Engineer: The target is peptide chain release factor 2 from an unclassified Colwellia, possibly just one domain of it. The site is largely helical and mixes hydrophobic side chains with charges of both signs, so how does an antibody cover the former while satisfying the latter?

The target reads: MDDSDLDISICKGEYSHIGSVETGVKITHRATGITVSSLKKKSQYTNKVIAMELLEIELSKRLENNV

Our starting Fv, numbered sequentially along each chain, reads: VH: QVQLVQSGAEVKKPGSSVKVSCKASGGDDDDFVIGWVRQAPGQGLEWVGSVSSYFDYANYARKFQGRVTITADKSSNIAYMELTSLRFEDTAVYYCARLERPFDPEPMKLGPYYMDVWGQGTTVTVSS VL: QSALTQPPSASGSPGQSVTISCTGTYNDVFDRNEVSWYQQHAGKVPKLMIFENSKRPSGVPDRFSGSKSGNTASLTVSGLQAEDEADYYCSSSRGLNYRVVFGGGTKLTVL

Folding the sequences together gives this model.
């Protein structure tokens, strides 16, 4: 799973402050419409990692349900 | 750096249960992913299951479904593997290992897991 | 069960090169996943030698190299030394739910 399958948005996270870089990350998997977010980590970079992992977990649940 | 220290050797009877602990120390992150891998005498490595402390989410090899529970205590940085209804065939060394994965932010790609740090192993012997 | 097939043994003389193969059984399980390799000396814990098919962790000599083509990954040990005698395991992760698979292992003997 890579960038071409995903819509990625930056949003307000728990460490976002007025006038600073937003740290929250929201990812939508285009083919399934599954949307996940990660808001709790201090950096946008770490929230991207967490959001990607959450998306993988949600996709794996779909595969298990379809078997 | 990160170190994984496991609980001591266990001798168990058939039909009983064992719970092995794995304490992570020396890392900066309070979140971890731990996999459990066993090795019977003279045999290869066999994945048992894994747990994420952040998501409180575990997966198990099909062979162990229904007999294994893998948990994480984020506050203490300890992962646990409990195996029930023990059989002679469960005699093995049980390793915990930290699962890591590479991340490229541009283009965004999250790579597969690999086990970069291993615990010392816990010998579980099932005998009557 | 192992979805990754390795030869049970391999051998070479000091200074030679030896290649250990790791073959997957299904394209969607193996071909989309990257492979890692582990070395295990007798009585010792496994050690990561290769990740992402070909990358070496710090401290692993560059005479250990990895590659992957289609359903087959390879570990090559060049300039073979006595301390390379060990068991070698390939491993793959689907990257979809923390699941891990190991090959059956290859015992490398240095003659």

Analyst: We can compare mutants with the current lead, initially that Fv. All structures and outcomes here are computed, and none has been measured.

Engineer: Heavy R101 forms a salt bridge with target E56, and heavy E106 has no stable contact. Heavy M108 lies against target I8, I27, K48 and M52, with a backbone hydrogen bond to D3. Does heavy R101K/E106Y/M108Y retain less affinity?

Analyst: Yes, far less is predicted, with no reliable pose. Tyrosine may be too bulky for methionine's niche, but the three mutations can't be separated.

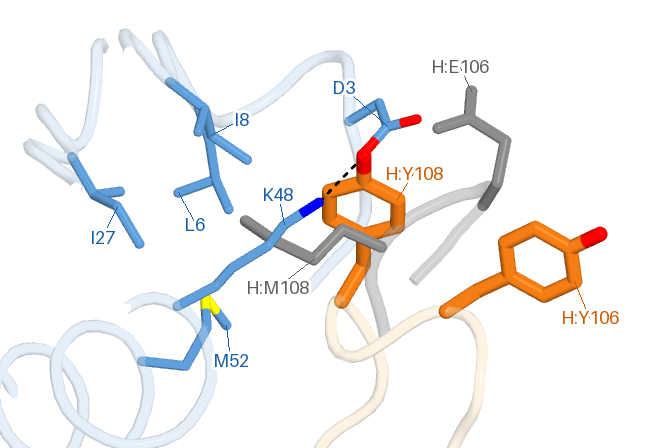
Heavy M108Y and E106Y near target D3, I8, K48 and M52, with old side chains gray, new ones orange and target residues blue. In every panel, a dashed line is a polar contact in that particular model; only those that persist from model to model count as bonds in the text.

Engineer: Heavy F55 covers target I50, E53, L54 and I57, and heavy Y57 also touches I57. How would binding shift with heavy F55K/Y57W/M108H?

Analyst: It would likely weaken sharply, and no dependable pose emerges. Putting polar side chains into two largely hydrophobic contacts is a plausible cause.

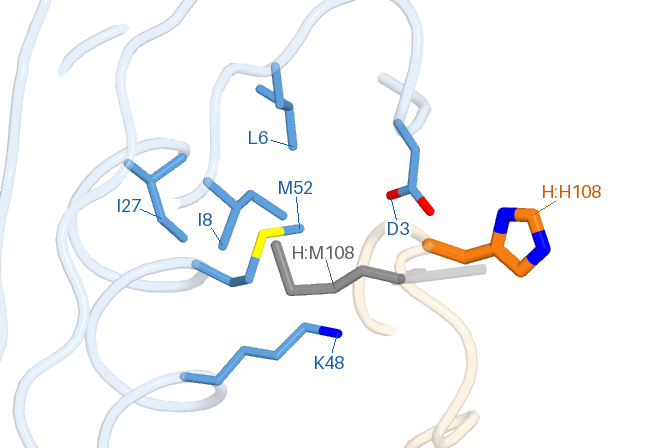
Heavy M108H with target I8, I27, K48 and M52.

Engineer: Heavy P105 rests on target Y45, and light N97 on target S60. If we make heavy P105E with light N97A, do we lose affinity?

Analyst: No, a large gain is predicted, and this becomes the current lead. Heavy E105 keeps the Y45 contact and adds packing and a salt bridge with target K48. Light A97 meets target I57, while heavy Y113 loses its hydrogen bond to target E53. The new charge pair probably helps, though either mutation could contribute.

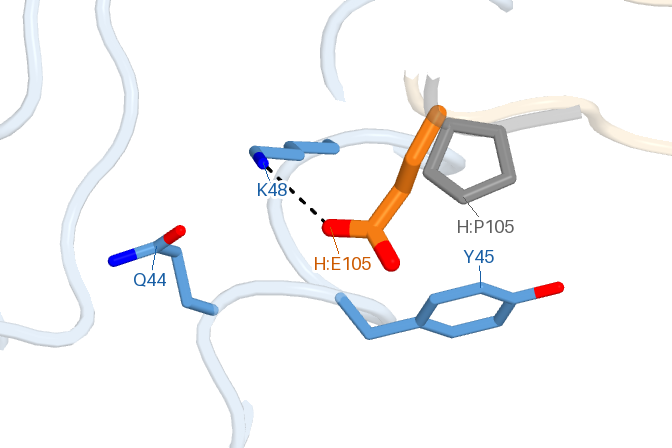
Heavy P105E with target Q44, Y45 and K48.

Engineer: Light L96 touches target E56, L59 and S60, and light Y98 touches target I57. Any benefit from light L96Y/Y98V plus heavy E105S?

Analyst: None. It's a large predicted liability, leaving the pose uncertain. Serine can't form the salt bridge to target K48, but the light mutations may also cost packing.

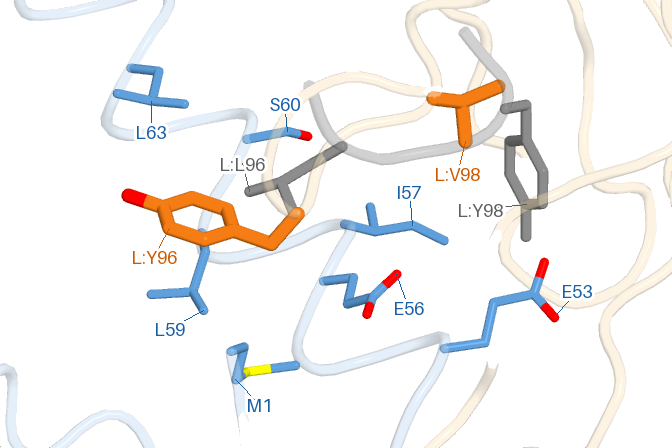
Light L96Y and Y98V with target E56, I57, L59 and S60.

Engineer: Heavy R101 still pairs with target E56. Is heavy R101Y alone beneficial, detrimental or neutral?

Analyst: Severely detrimental in the prediction, with no credible placement. Tyrosine removes the positive charge facing that glutamate, which suggests the salt bridge is an anchor.

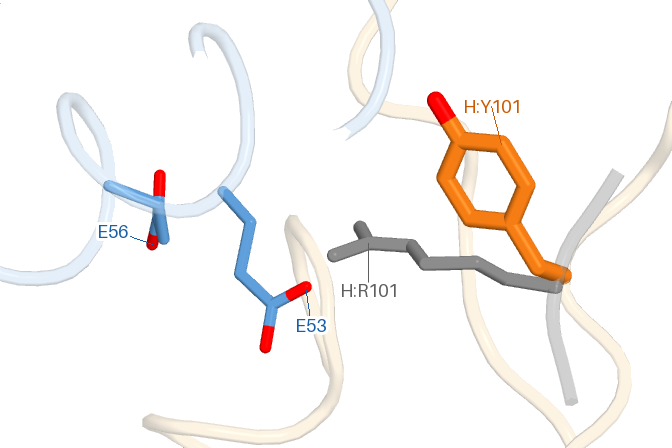
Heavy R101Y with target E53 and E56.

Engineer: Heavy S52 makes no consistent contact. Does heavy S52H hold the target less well?

Analyst: No, predicted affinity is about the same, so the current lead stays. Heavy H52 and Y113 gain hydrogen bonds to target E53, but light L96 and A97 lose packing with target L59 and I57, respectively. These changes may cancel out.

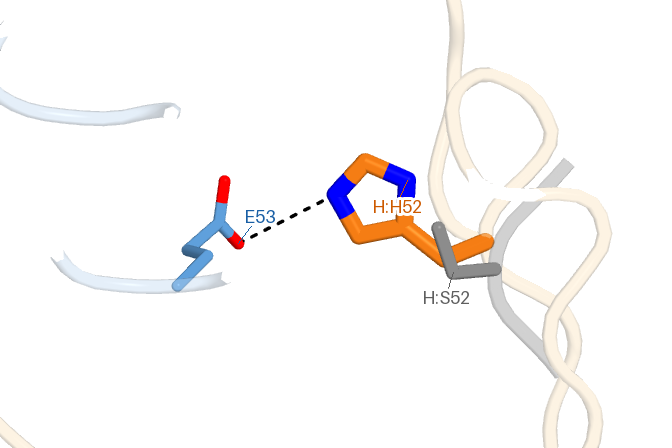
Heavy S52H with target E53.

Engineer: What would light Y98V do by itself, given that the tyrosine leans on target I57?

Analyst: Binding would likely weaken. Valine makes no lasting contact, and heavy Y57 and light A97 also lose packing. Valine is hydrophobic but probably too short to reach the helix.

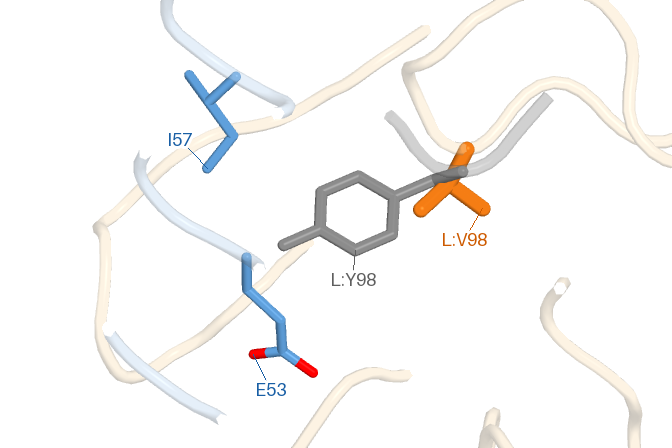
Light Y98V with target E53 and I57.

Engineer: Heavy Y57 now touches target I57 and K61, heavy R101 pairs with E56, and heavy L110 sits against target M52, E53 and E56. Do we lose affinity with heavy Y57W/R101K/L110M?

Analyst: Yes, predicted affinity falls. Tryptophan keeps both contacts and lysine keeps the salt bridge, but methionine loses target E53. Heavy F103 and E105 also lose packing with target K48. Even conservative mutations may unseat the CDR-H3 loop, though no single one can be blamed.

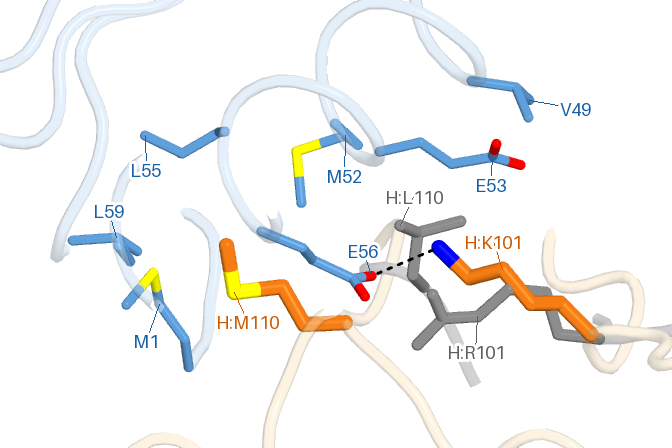
Heavy L110M and R101K with target M52, E53 and E56.

Engineer: Is there any benefit from heavy F55Q/R101Y/L110P, at the contact with target I50 and L54, the E56 salt bridge and the M52 contact?

Analyst: None, it's predicted to be far worse, with no trustworthy pose. R101Y was very costly alone, so we learn little about the other two.

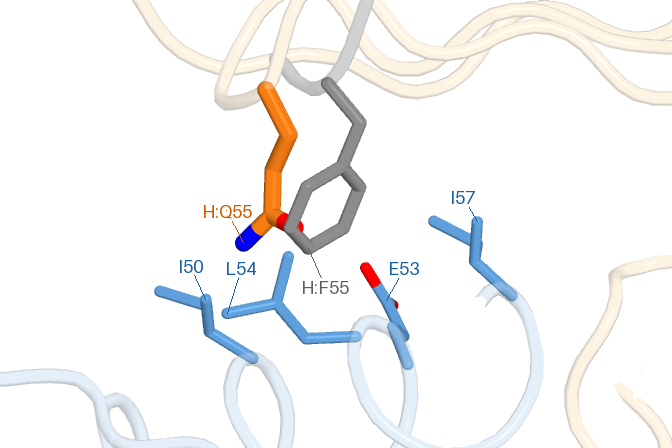
Heavy F55Q with target I50, E53, L54 and I57.

Engineer: Heavy P107 lies against target D3. Which label fits heavy P107R?

Analyst: Beneficial, by prediction, and it becomes the current lead. Heavy R107 forms a backbone-to-backbone hydrogen bond with target D3, while heavy M108 trades its hydrogen bond there for packing. Proline lacks an amide hydrogen, so freeing the backbone may matter more than adding charge.

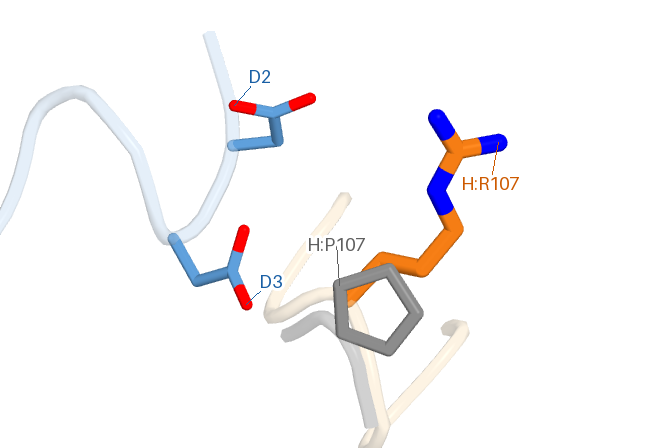
Heavy P107R with target D2 and D3.

Engineer: Heavy K109 touches target D2. Does heavy K109R retain less affinity?

Analyst: No, the model gives about the same, and we don't carry it forward. Arginine only grazes target M1 and D2. It keeps the charge, which may be why little changes.

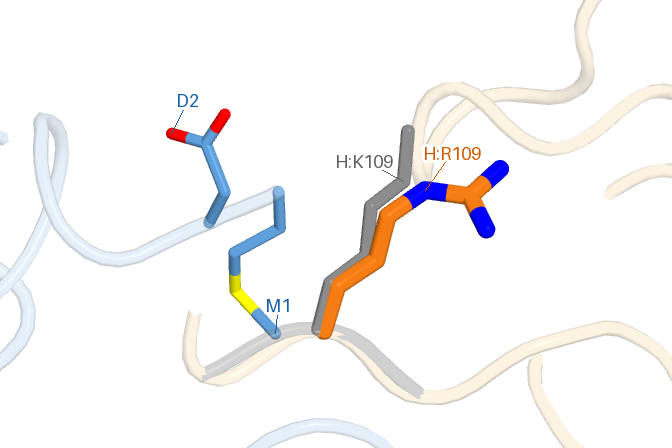
Heavy K109R with target M1 and D2.

Engineer: Heavy R107 has its backbone bond to target D3, heavy K109 touches D2, and heavy Y113 has no persistent contact. How would binding shift with heavy R107F/K109R/Y113L?

Analyst: It would probably strengthen, making this the current lead. Heavy F107 keeps the backbone bond, so that bond doesn't need arginine. Heavy R109 only brushes the target, and heavy L113 makes no stable contact. Heavy F103 gains target M52, and several light chain contacts rearrange. None of this clearly explains the gain or assigns it to one mutation.

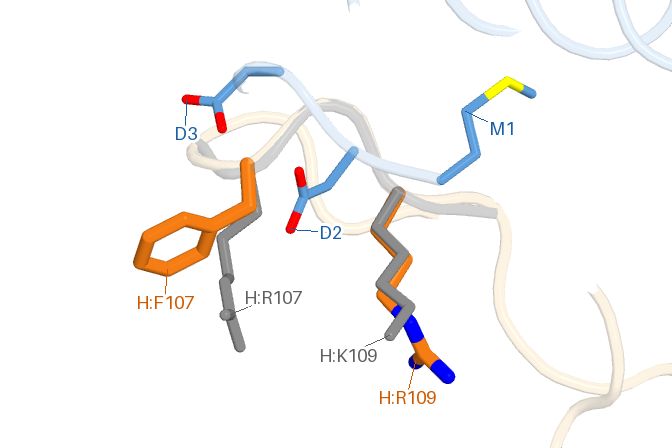
Heavy R107F and K109R with target M1, D2 and D3.

Engineer: Heavy D31 forms a salt bridge with target K41, heavy Y57 touches target I57 and K61, and heavy R109 skims M1 and D2. Does heavy D31E/Y57L/R109G cost affinity?

Analyst: Yes, predicted affinity drops steeply, and the pose is unresolved. A longer acid, a lost ring or a more flexible loop could each be responsible.

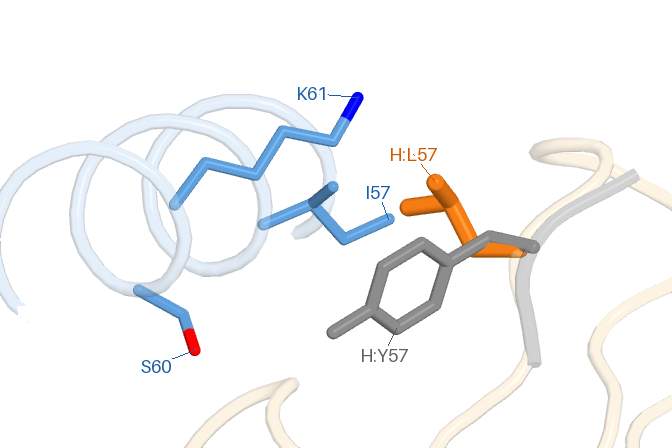
Heavy Y57L, laid onto the earlier design's pose, with target I57, S60 and K61.

Engineer: Any benefit from heavy F107P, which restores proline where the backbone bonds to target D3?

Analyst: None, it's a predicted liability. Proline hardly contacts D3 and the bond is gone, although heavy M108 regains its own. Both arginine and phenylalanine outperform proline here, consistent with a role for the backbone amide.

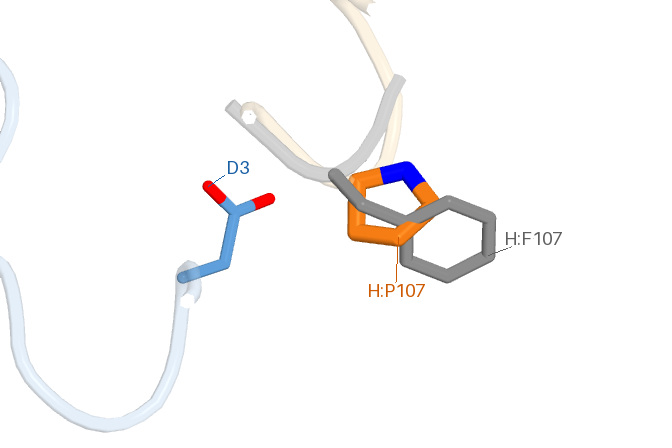
Heavy F107P with target D3.

Engineer: Heavy F103 spans target Y45, K48, V49 and M52. How would you label heavy F103I?

Analyst: Strongly detrimental, as modelled. Isoleucine reaches only V49. Heavy E105 gains a hydrogen bond to target Y45 but loses its K48 salt bridge, and heavy F107 loses its bond to D3. The broad ring probably both covers this patch and positions the loop.

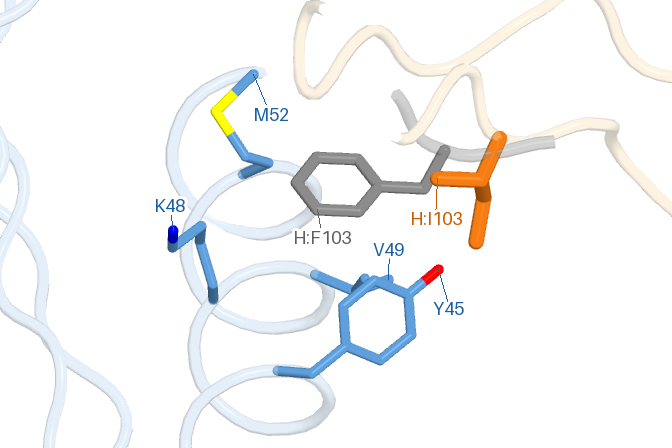
Heavy F103I with target Y45, K48, V49 and M52.

Engineer: Which design is best overall?

Analyst: The one carrying heavy P105E/P107F/K109R/Y113L and light N97A. It is predicted to bind far better than the start, with a confidently modelled interface.

Its sequence is: VH: QVQLVQSGAEVKKPGSSVKVSCKASGGDDDDFVIGWVRQAPGQGLEWVGSVSSYFDYANYARKFQGRVTITADKSSNIAYMELTSLRFEDTAVYYCARLERPFDEEFMRLGPLYMDVWGQGTTVTVSS VL: QSALTQPPSASGSPGQSVTISCTGTYNDVFDRNEVSWYQQHAGKVPKLMIFENSKRPSGVPDRFSGSKSGNTASLTVSGLQAEDEADYYCSSSRGLAYRVVFGGGTKLTVL

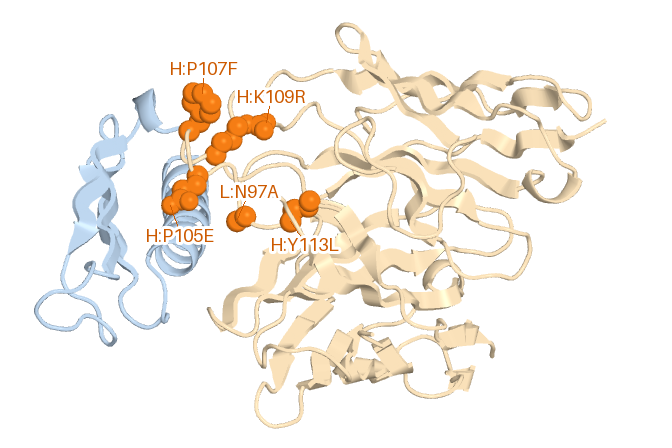
The final complex, with the target pale blue, the binder pale orange and side chains that differ from the start as orange spheres.

Engineer: So what does this target want from a binder?

Analyst: The predictions favor an aromatic ring at heavy 103 over target Y45 and V49, arginine at heavy 101 facing target E56, and tyrosine at light 98 reaching target I57 and E53. Heavy 107 appears to need a backbone free to bond with target D3.

With less direct evidence, they favor glutamate at heavy 105 opposite target K48, and keeping the hydrophobic contacts of heavy F55, Y57, M108 and L110. Salt bridges from heavy D31, light R32 and light R99 to target K41, E56 and E64, respectively, add to the modelled interface.

They argue against proline at heavy 107, losing the charge at heavy 101, and shrinking heavy F103 or light Y98 to branched aliphatic side chains.